A tryptophan on a strand of the target, a bacterial DUF6881 domain-containing protein, lay beside a phenylalanine and several aliphatic side chains to form a hydrophobic patch. Loops and a short helix rich in acidic residues bordered it. The starting design was a helical minibinder of 87 residues. All structures and effects on binding described here came from structure prediction and are plausible estimates, not measurements.

Target sequence: MKYLKVKWIHSLDSEPVFIYSEIDENSLEIRKVEIYLDGRIGYASKSEVSGGSNLSIEPLPSMKEISNDSQFEPIEISCAEFEGIWSNRKL

Starting binder sequence: SSEKLYEILSKRADELAEEAKARVEKESGLPVQLSDYIYLRVLVSRHKIEMKGKSEEKILKVFEEFLKDLAKLYEKMKKVYLERAKQ

Structure prediction before any mutation:
Amino acid sequence: MKYLKVKWIHSLDSEPVFIYSEIDENSLEIRKVEIYLDGRIGYASKSEVSGGSNLSIEPLPSMKEISNDSQFEPIEISCAEFEGIWSNRKL
Amino acid sequence: SSEKLYEILSKRADELAEEAKARVEKESGLPVQLSDYIYLRVLVSRHKIEMKGKSEEKILKVFEEFLKDLAKLYEKMKKVYLERAKQ
Repeated sequence: MKYLKVKWIHSLDSEPVFIYSEIDENSLEIRKVEIYLDGRIGYASKSEVSGGSNLSIEPLPSMKEISNDSQFEPIEISCAEFEGIWSNRKL
Repeated sequence: SSEKLYEILSKRADELAEEAKARVEKESGLPVQLSDYIYLRVLVSRHKIEMKGKSEEKILKVFEEFLKDLAKLYEKMKKVYLERAKQ
């Protein structure tokens, strides 16, 4: 498993500013948490969706390819950091 | 010039990607997921990188490939998002 945090640089209240993704060995998203500018949280897994979030259709591109667009700042995060965000998804 | 053609078609690629996103949202009534938008933006940036610094003939060929790839992605997104909208 790999864990990604992507910051999306914008000023819109209607779009997430952070996405936390758990991706499998085929780069398919299997869990996510999205954080909005006002602190709202959306989340998704294979068994549940909330806050308008849903899993990606395509494998996530590499961090290098994502960063080619200056709107996005991807970093790899630890499993522990992702699990912390996931555990708090309903707060 | 090839530089001017690159700038025109790069801007057009950005516009078409945003139009595809907006059309999926309008047709499905659902917001396009950030991870799907990331994939769409990566499709744009891949083709921009391939066009940059090339001859006009190469730039036009790459842009044609972009149009085909964008159409395929749009149809896949439309299918999935329309299905999600029924749920």

The binder's second helix lay across the site, with L34, Y37 and I38 against the patch around target W8 and F72. Its third helix covered the target loop carrying I57 and E58. Each design was compared with the reference, meaning the best design up to that point, initially the starting sequence.

## Design 1: Q33->Y and I49->L

Combining Q33->Y, in the loop before the second helix, with I49->L, within that helix, greatly reduced predicted binding. Binder Q33 had hydrogen-bonded to the backbone of target G52 and N54 and packed against S53 and N54, while I49 only grazed target N68. The new design could not be placed on the target with confidence. Loss of the glutamine's hydrogen bonds was a plausible cause, although the paired substitutions could not be separated.

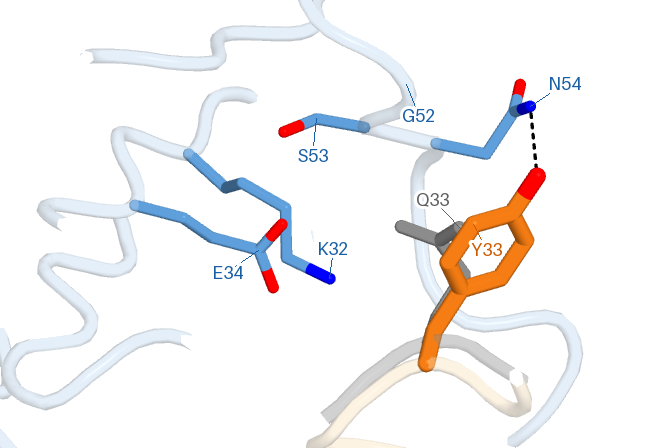
Q33->Y near target G52, S53 and N54, with the old side chain in gray, the new one in orange and target residues in blue. In every panel, a dashed line is a polar contact in that particular model; the description keeps to bonds found in a majority of the models.

## Design 2: Q33->R

With Q33->R alone, the binder was predicted to bind far worse, and again no reliable bound arrangement emerged. A glutamine amide can both donate and accept hydrogen bonds, which suits exposed backbone such as that of target G52 and N54. Arginine is longer and its side chain only donates. Since neither it nor tyrosine had served, this loop probably required a particular reach and geometry.

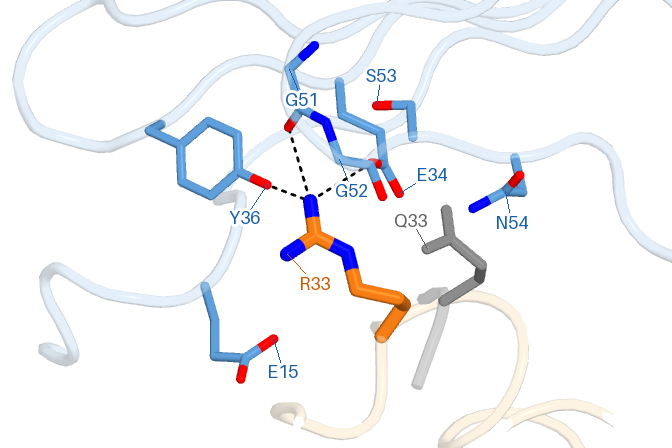
Q33->R near target G52, S53 and N54.

## Design 3: K76->S and R84->V

The third-helix substitutions K76->S and R84->V were together disfavored by the calculation. Binder K76 had packed against target I57 and E58 and formed a salt bridge with the latter. R84 had rested on target N54 and hydrogen-bonded to the backbone of L55. Their short replacements hardly reached these residues. Binder D36 and Y81 also lost packing on target I57, and new contacts from D36 to target S56 and from L73 to target E58 apparently did not compensate. Either shortening, or both, could have been responsible.

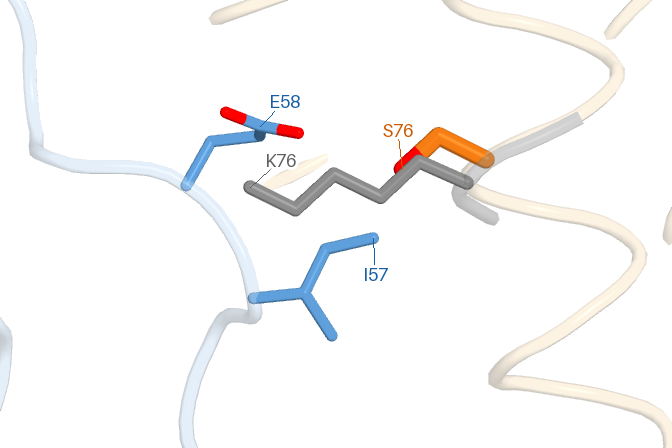
K76->S beside target I57 and E58.

## Design 4: L34->E and S45->R

A large drop in affinity was expected from L34->E and S45->R, both in the second helix. Binder L34 had packed against target W8, P16 and I19, whereas S45 had only brushed target E65 and N68. The prediction gave no dependable complex. Burying a carboxylate among nonpolar groups costs its hydration, making the glutamate the likelier cause, but this pair alone could not establish that.

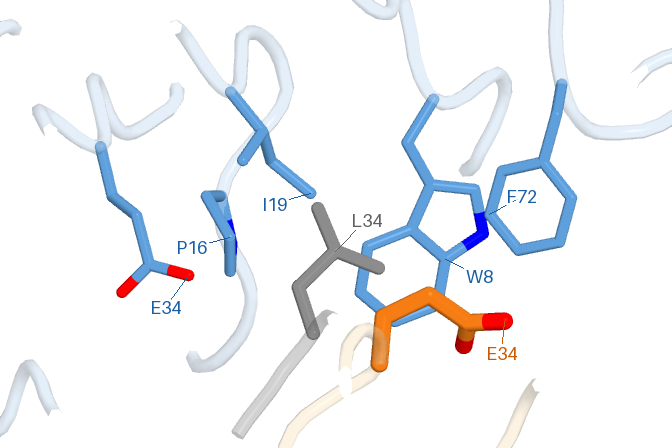
L34->E facing target W8, P16 and I19.

## Design 5: Y37->D

Predicted binding fell sharply with Y37->D in the second helix. The tyrosine ring had lain against target W8 and F72, and with aspartate the binder's position became uncertain. The substitution presumably removed a broad aromatic contact while bringing a charge to a surface that could not solvate it.

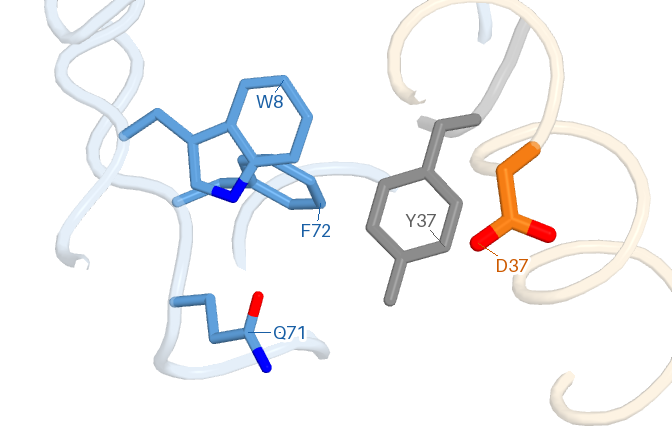
Y37->D beside target W8 and F72.

## Design 6: L34->A

The substitution L34->A, at the start of the second helix, greatly improved predicted binding. Alanine kept the leucine's contacts with target W8, P16 and I19. Elsewhere, binder D36 gained packing on target S56 and L73 on target E58, while K76 and Y81 lost theirs on target I57. A methyl group was evidently enough to reach the patch, and the smaller side chain may have let the helix settle more comfortably. This design became the reference.

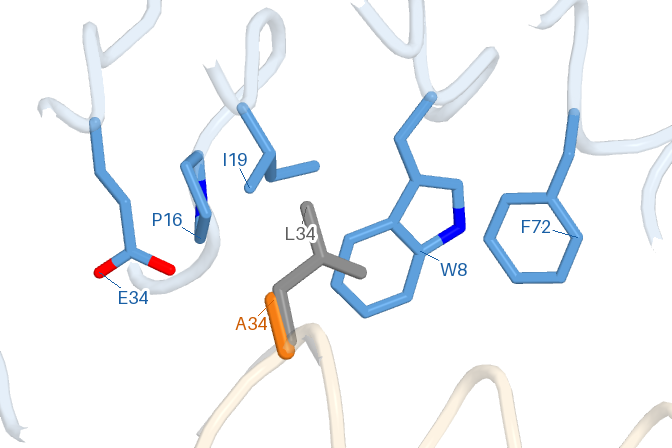
L34->A facing target W8, P16 and I19.

## Design 7: R41->F

The calculation disfavored R41->F, in the middle of the second helix. Arginine had formed a salt bridge with target D69 and packed against F72, but phenylalanine made only glancing contact with D69, Q71 and F72. A hydrogen bond from binder S35 to target E29 also disappeared. A rigid, uncharged ring seemed poorly suited to this boundary between aromatic and acidic surface.

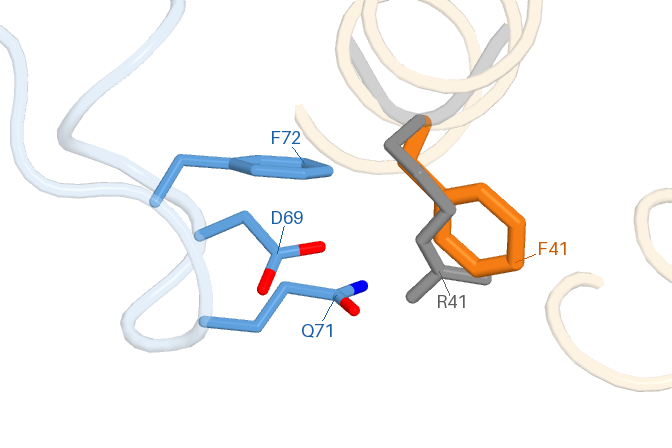
R41->F near target D69, Q71 and F72.

## Design 8: I38->Y

The binder carrying I38->Y in its second helix was predicted to bind much worse. Isoleucine had fitted against target V6, I66 and F72. Tyrosine retained these partners and also reached L60 and P61, but binder A34 lost contact with target P16, D36 with S56, and V42 with I66. The larger ring probably displaced the helix, so that its extra contacts came at its neighbors' expense.

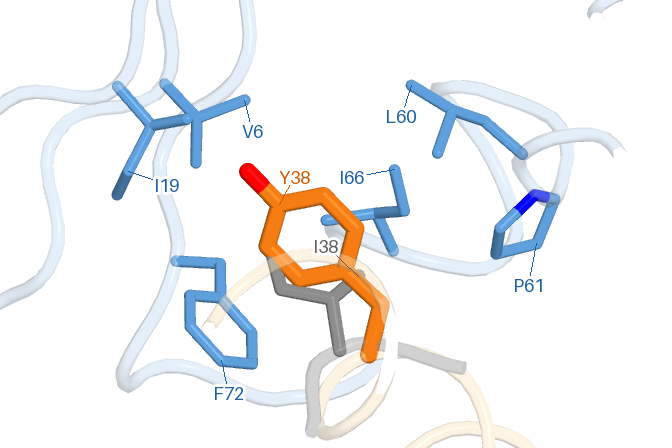
I38->Y among target V6, L60, P61, I66 and F72.

## Design 9: S45->R

Tested by itself, S45->R left predicted binding essentially unchanged, and it was not retained. Where serine had scarcely met the target, arginine packed against target N68 and hydrogen-bonded to its backbone. This gain may have been offset by loss of the salt bridge between binder K21 and target E15, and of V42's packing on target I66. Tolerance of arginine here pointed to L34->E as the damaging substitution in design 4, although the reference had since changed.

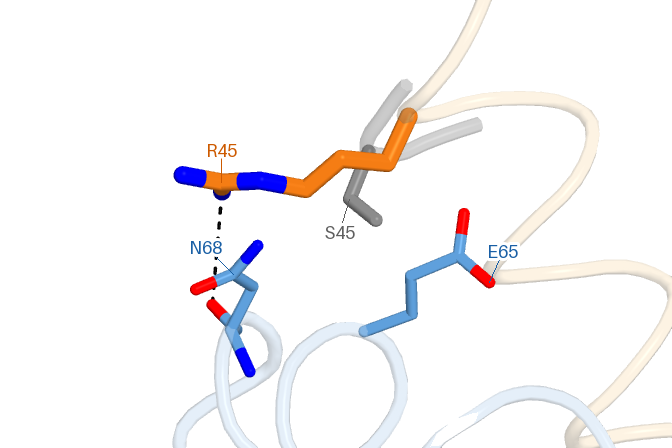
S45->R near target E65 and N68.

## Design 10: D36->P

Placing proline early in the second helix, through D36->P, was expected to reduce affinity severely. Aspartate had packed against target S56 and hydrogen-bonded to the backbone of I57 and E58. Proline made no lasting contact, and binder Q33, L73 and M77 also lost packing along the same target loop. The carboxylate had probably anchored that loop by accepting hydrogen bonds from its backbone amides. Proline could not do so, and may also have distorted the helix.

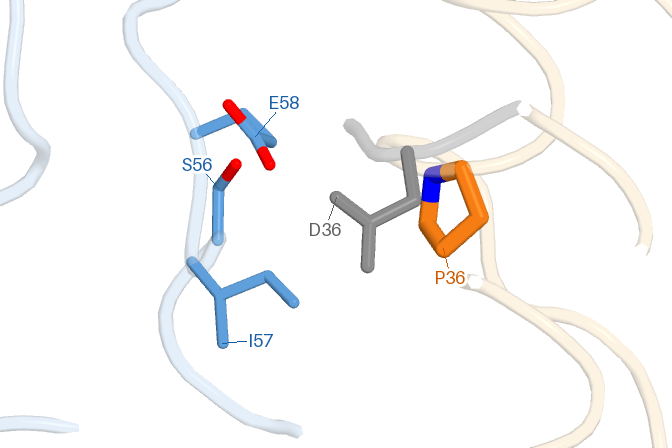
D36->P beside target S56, I57 and E58.

## Design 11: R41->K

The conservative R41->K made no appreciable difference to predicted binding, and the reference kept its arginine. Lysine still packed against target F72 but lacked the salt bridge to D69. The surrounding contacts shifted much as they had with phenylalanine, with binder K76 and Y81 returning to target I57. The salt bridge therefore appeared dispensable. What lysine and arginine shared, and phenylalanine lacked, was a positive charge and a flexible chain that lay against F72.

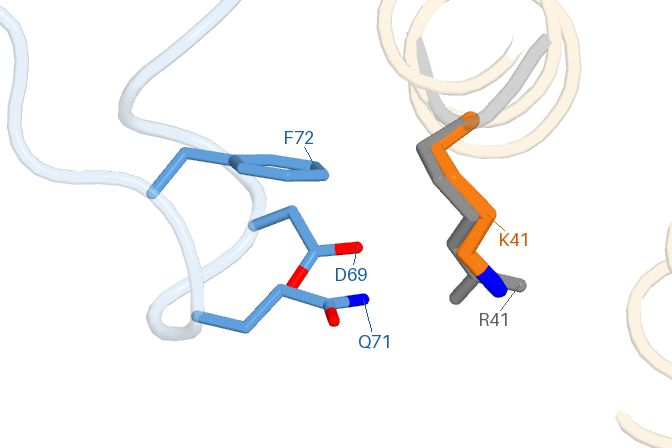
R41->K near target D69 and F72.

## Design 12: A34->Y

The substitution A34->Y was strongly disfavored by the calculation. Tyrosine kept contact with target W8 and I19, gave up P16, and extended to V6 and F72. Meanwhile binder S35 lost its hydrogen bond to target E29, and D36 and V42 lost packing on target S56 and I66, respectively. Together with alanine's advantage over leucine, this suggested that there was little room beneath this end of the helix.

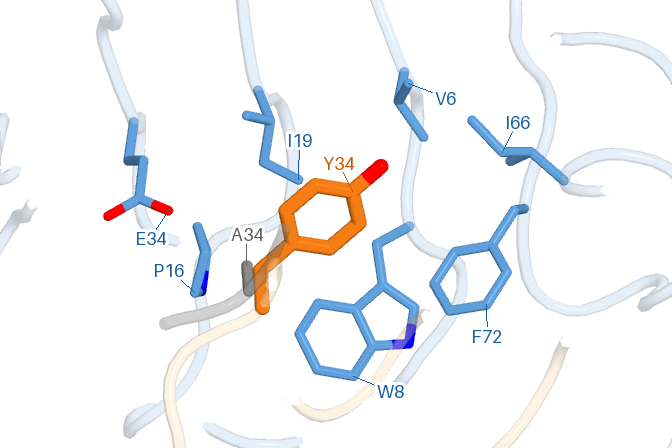
A34->Y among target V6, W8, P16, I19 and F72.

## Design 13: Y39->F

Removing a hydroxyl from the second helix with Y39->F reduced predicted binding. Tyrosine had packed against target E58 and P61, while phenylalanine touched the whole stretch from S56 to P61. The same contacts of binder S35, D36 and V42 were lost as in the preceding design. The more hydrophobic ring may have sunk toward the loop and shifted its neighbors. The tyrosine had shown no hydrogen bond to the target, so the contacts did not fully explain the preference.

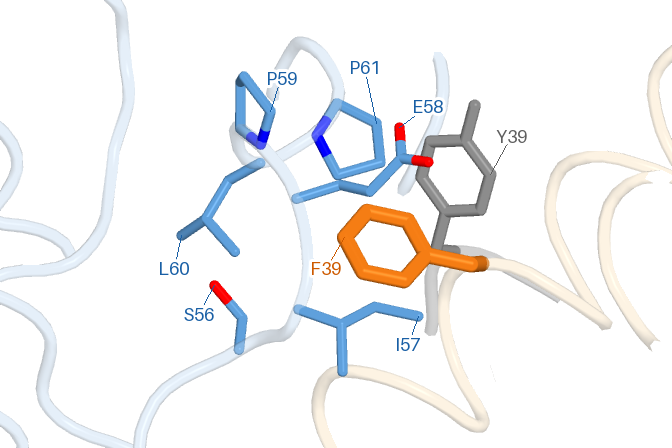
Y39->F along the target loop from S56 to P61.

## Design 14: A20->V and V42->A

Together, A20->V in the first helix and V42->A in the second were expected to enhance affinity. Binder position 20 made no stable contact with the target in either form. V42 had packed against target P61, E65 and I66, and alanine retained only P61. Binder Y81 regained target I57, while Y39 lost P61. Relief of crowding at position 42, or altered packing within the binder at position 20, might have helped, but neither was tested alone. Both substitutions entered the reference.

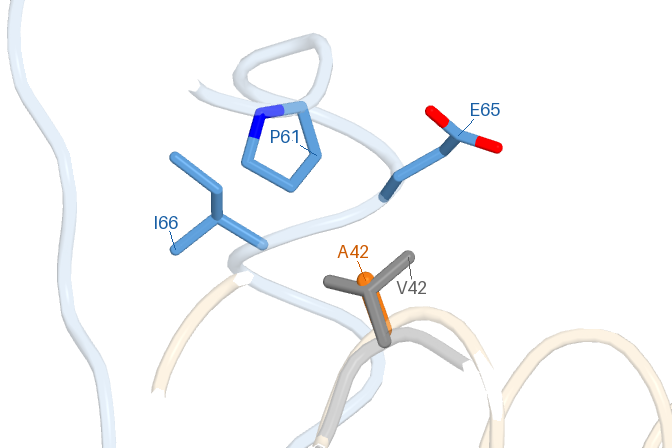
V42->A near target P61, E65 and I66.

## Design 15: E57->K

Reversing a charge in the binder's third helix with E57->K improved predicted binding. Neither side chain was in sustained contact with the target, so the contacts offered no explanation. A more positive binder might have better complemented the acidic site, or the lysine might have stabilized the binder itself. The substitution was carried forward.

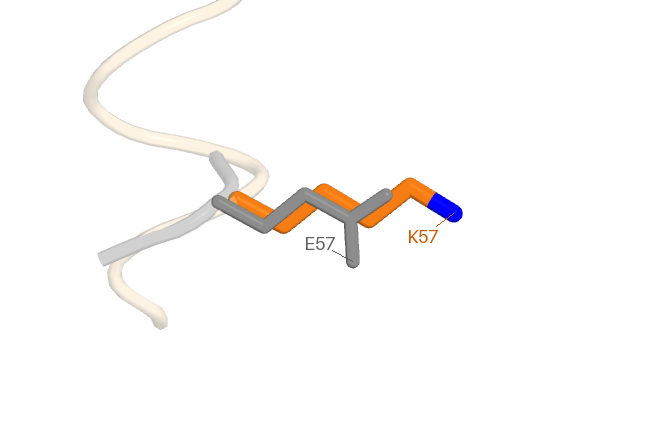
E57->K on the binder, with no target residue close enough to be drawn.

## Design 16: A34->Y and Y37->F

The second-helix pair A34->Y and Y37->F was predicted to bind far worse than the reference. Tyrosine at position 34 packed against target W8 and I19 but again lost P16, while F37 preserved the contacts with target W8 and F72. Binder I38 lost target V6, and D36 lost both its packing on target S56 and its hydrogen bond to the E58 backbone. A34->Y had already been strongly disfavored alone and could account for the result, leaving the effect of Y37->F unresolved.

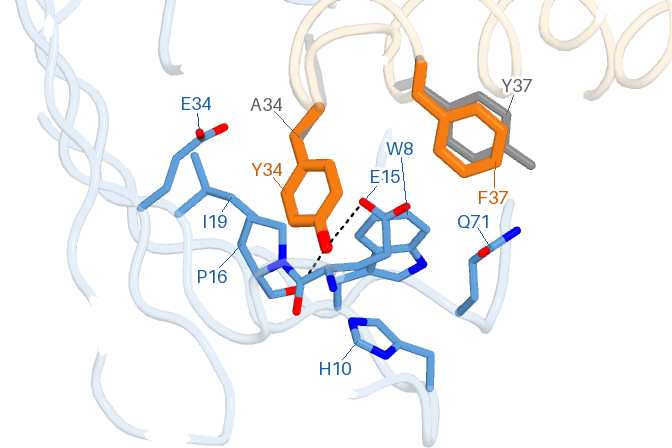
A34->Y and Y37->F near target W8, P16 and I19.

## The final binder

The best binder was design 15, which carried A20->V, L34->A, V42->A and E57->K. Its interface was modelled with confidence, and it was predicted to bind far better than the starting design.

Final binder sequence: SSEKLYEILSKRADELAEEVKARVEKESGLPVQASDYIYLRALVSRHKIEMKGKSEKKILKVFEEFLKDLAKLYEKMKKVYLERAKQ

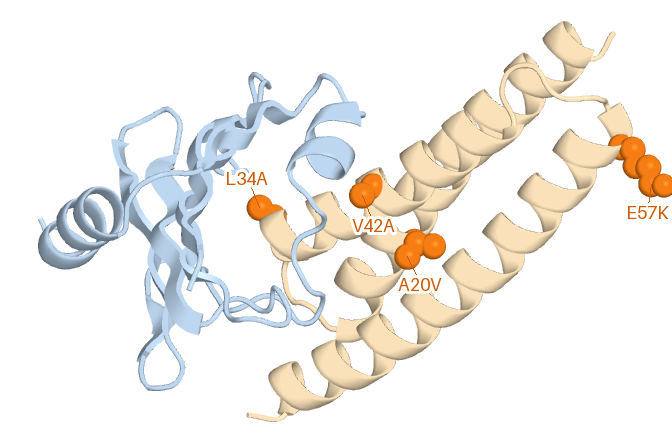
The final complex, with the target in pale blue, the binder in pale orange and side chains that differ from the start as orange spheres.

## What the predictions favored

On the hydrophobic patch, the predictions favored closely fitted side chains from the binder's second helix: a small alanine at 34 against target W8, P16 and I19, an aromatic ring at 37 against W8 and F72, and isoleucine at 38 against V6, I66 and F72. Along the target loop from G52 to P61, they favored the backbone hydrogen bonds of binder Q33 and D36, and tyrosine over phenylalanine at 39. Binder position 41 accepted either arginine or lysine, and 45 either serine or arginine. The long, basic binder residues K76 and R84 were supported only as a pair, as were V20 and A42, while lysine was preferred to glutamate at 57, away from the interface.

The changes to avoid were acidic groups facing the patch, bulky rings at binder positions 34 and 38, phenylalanine at 41, and replacements that gave up the hydrogen bonds of Q33 or D36. Larger side chains often touched more of the target, but the calculation favored those that left the neighboring polar anchors in place.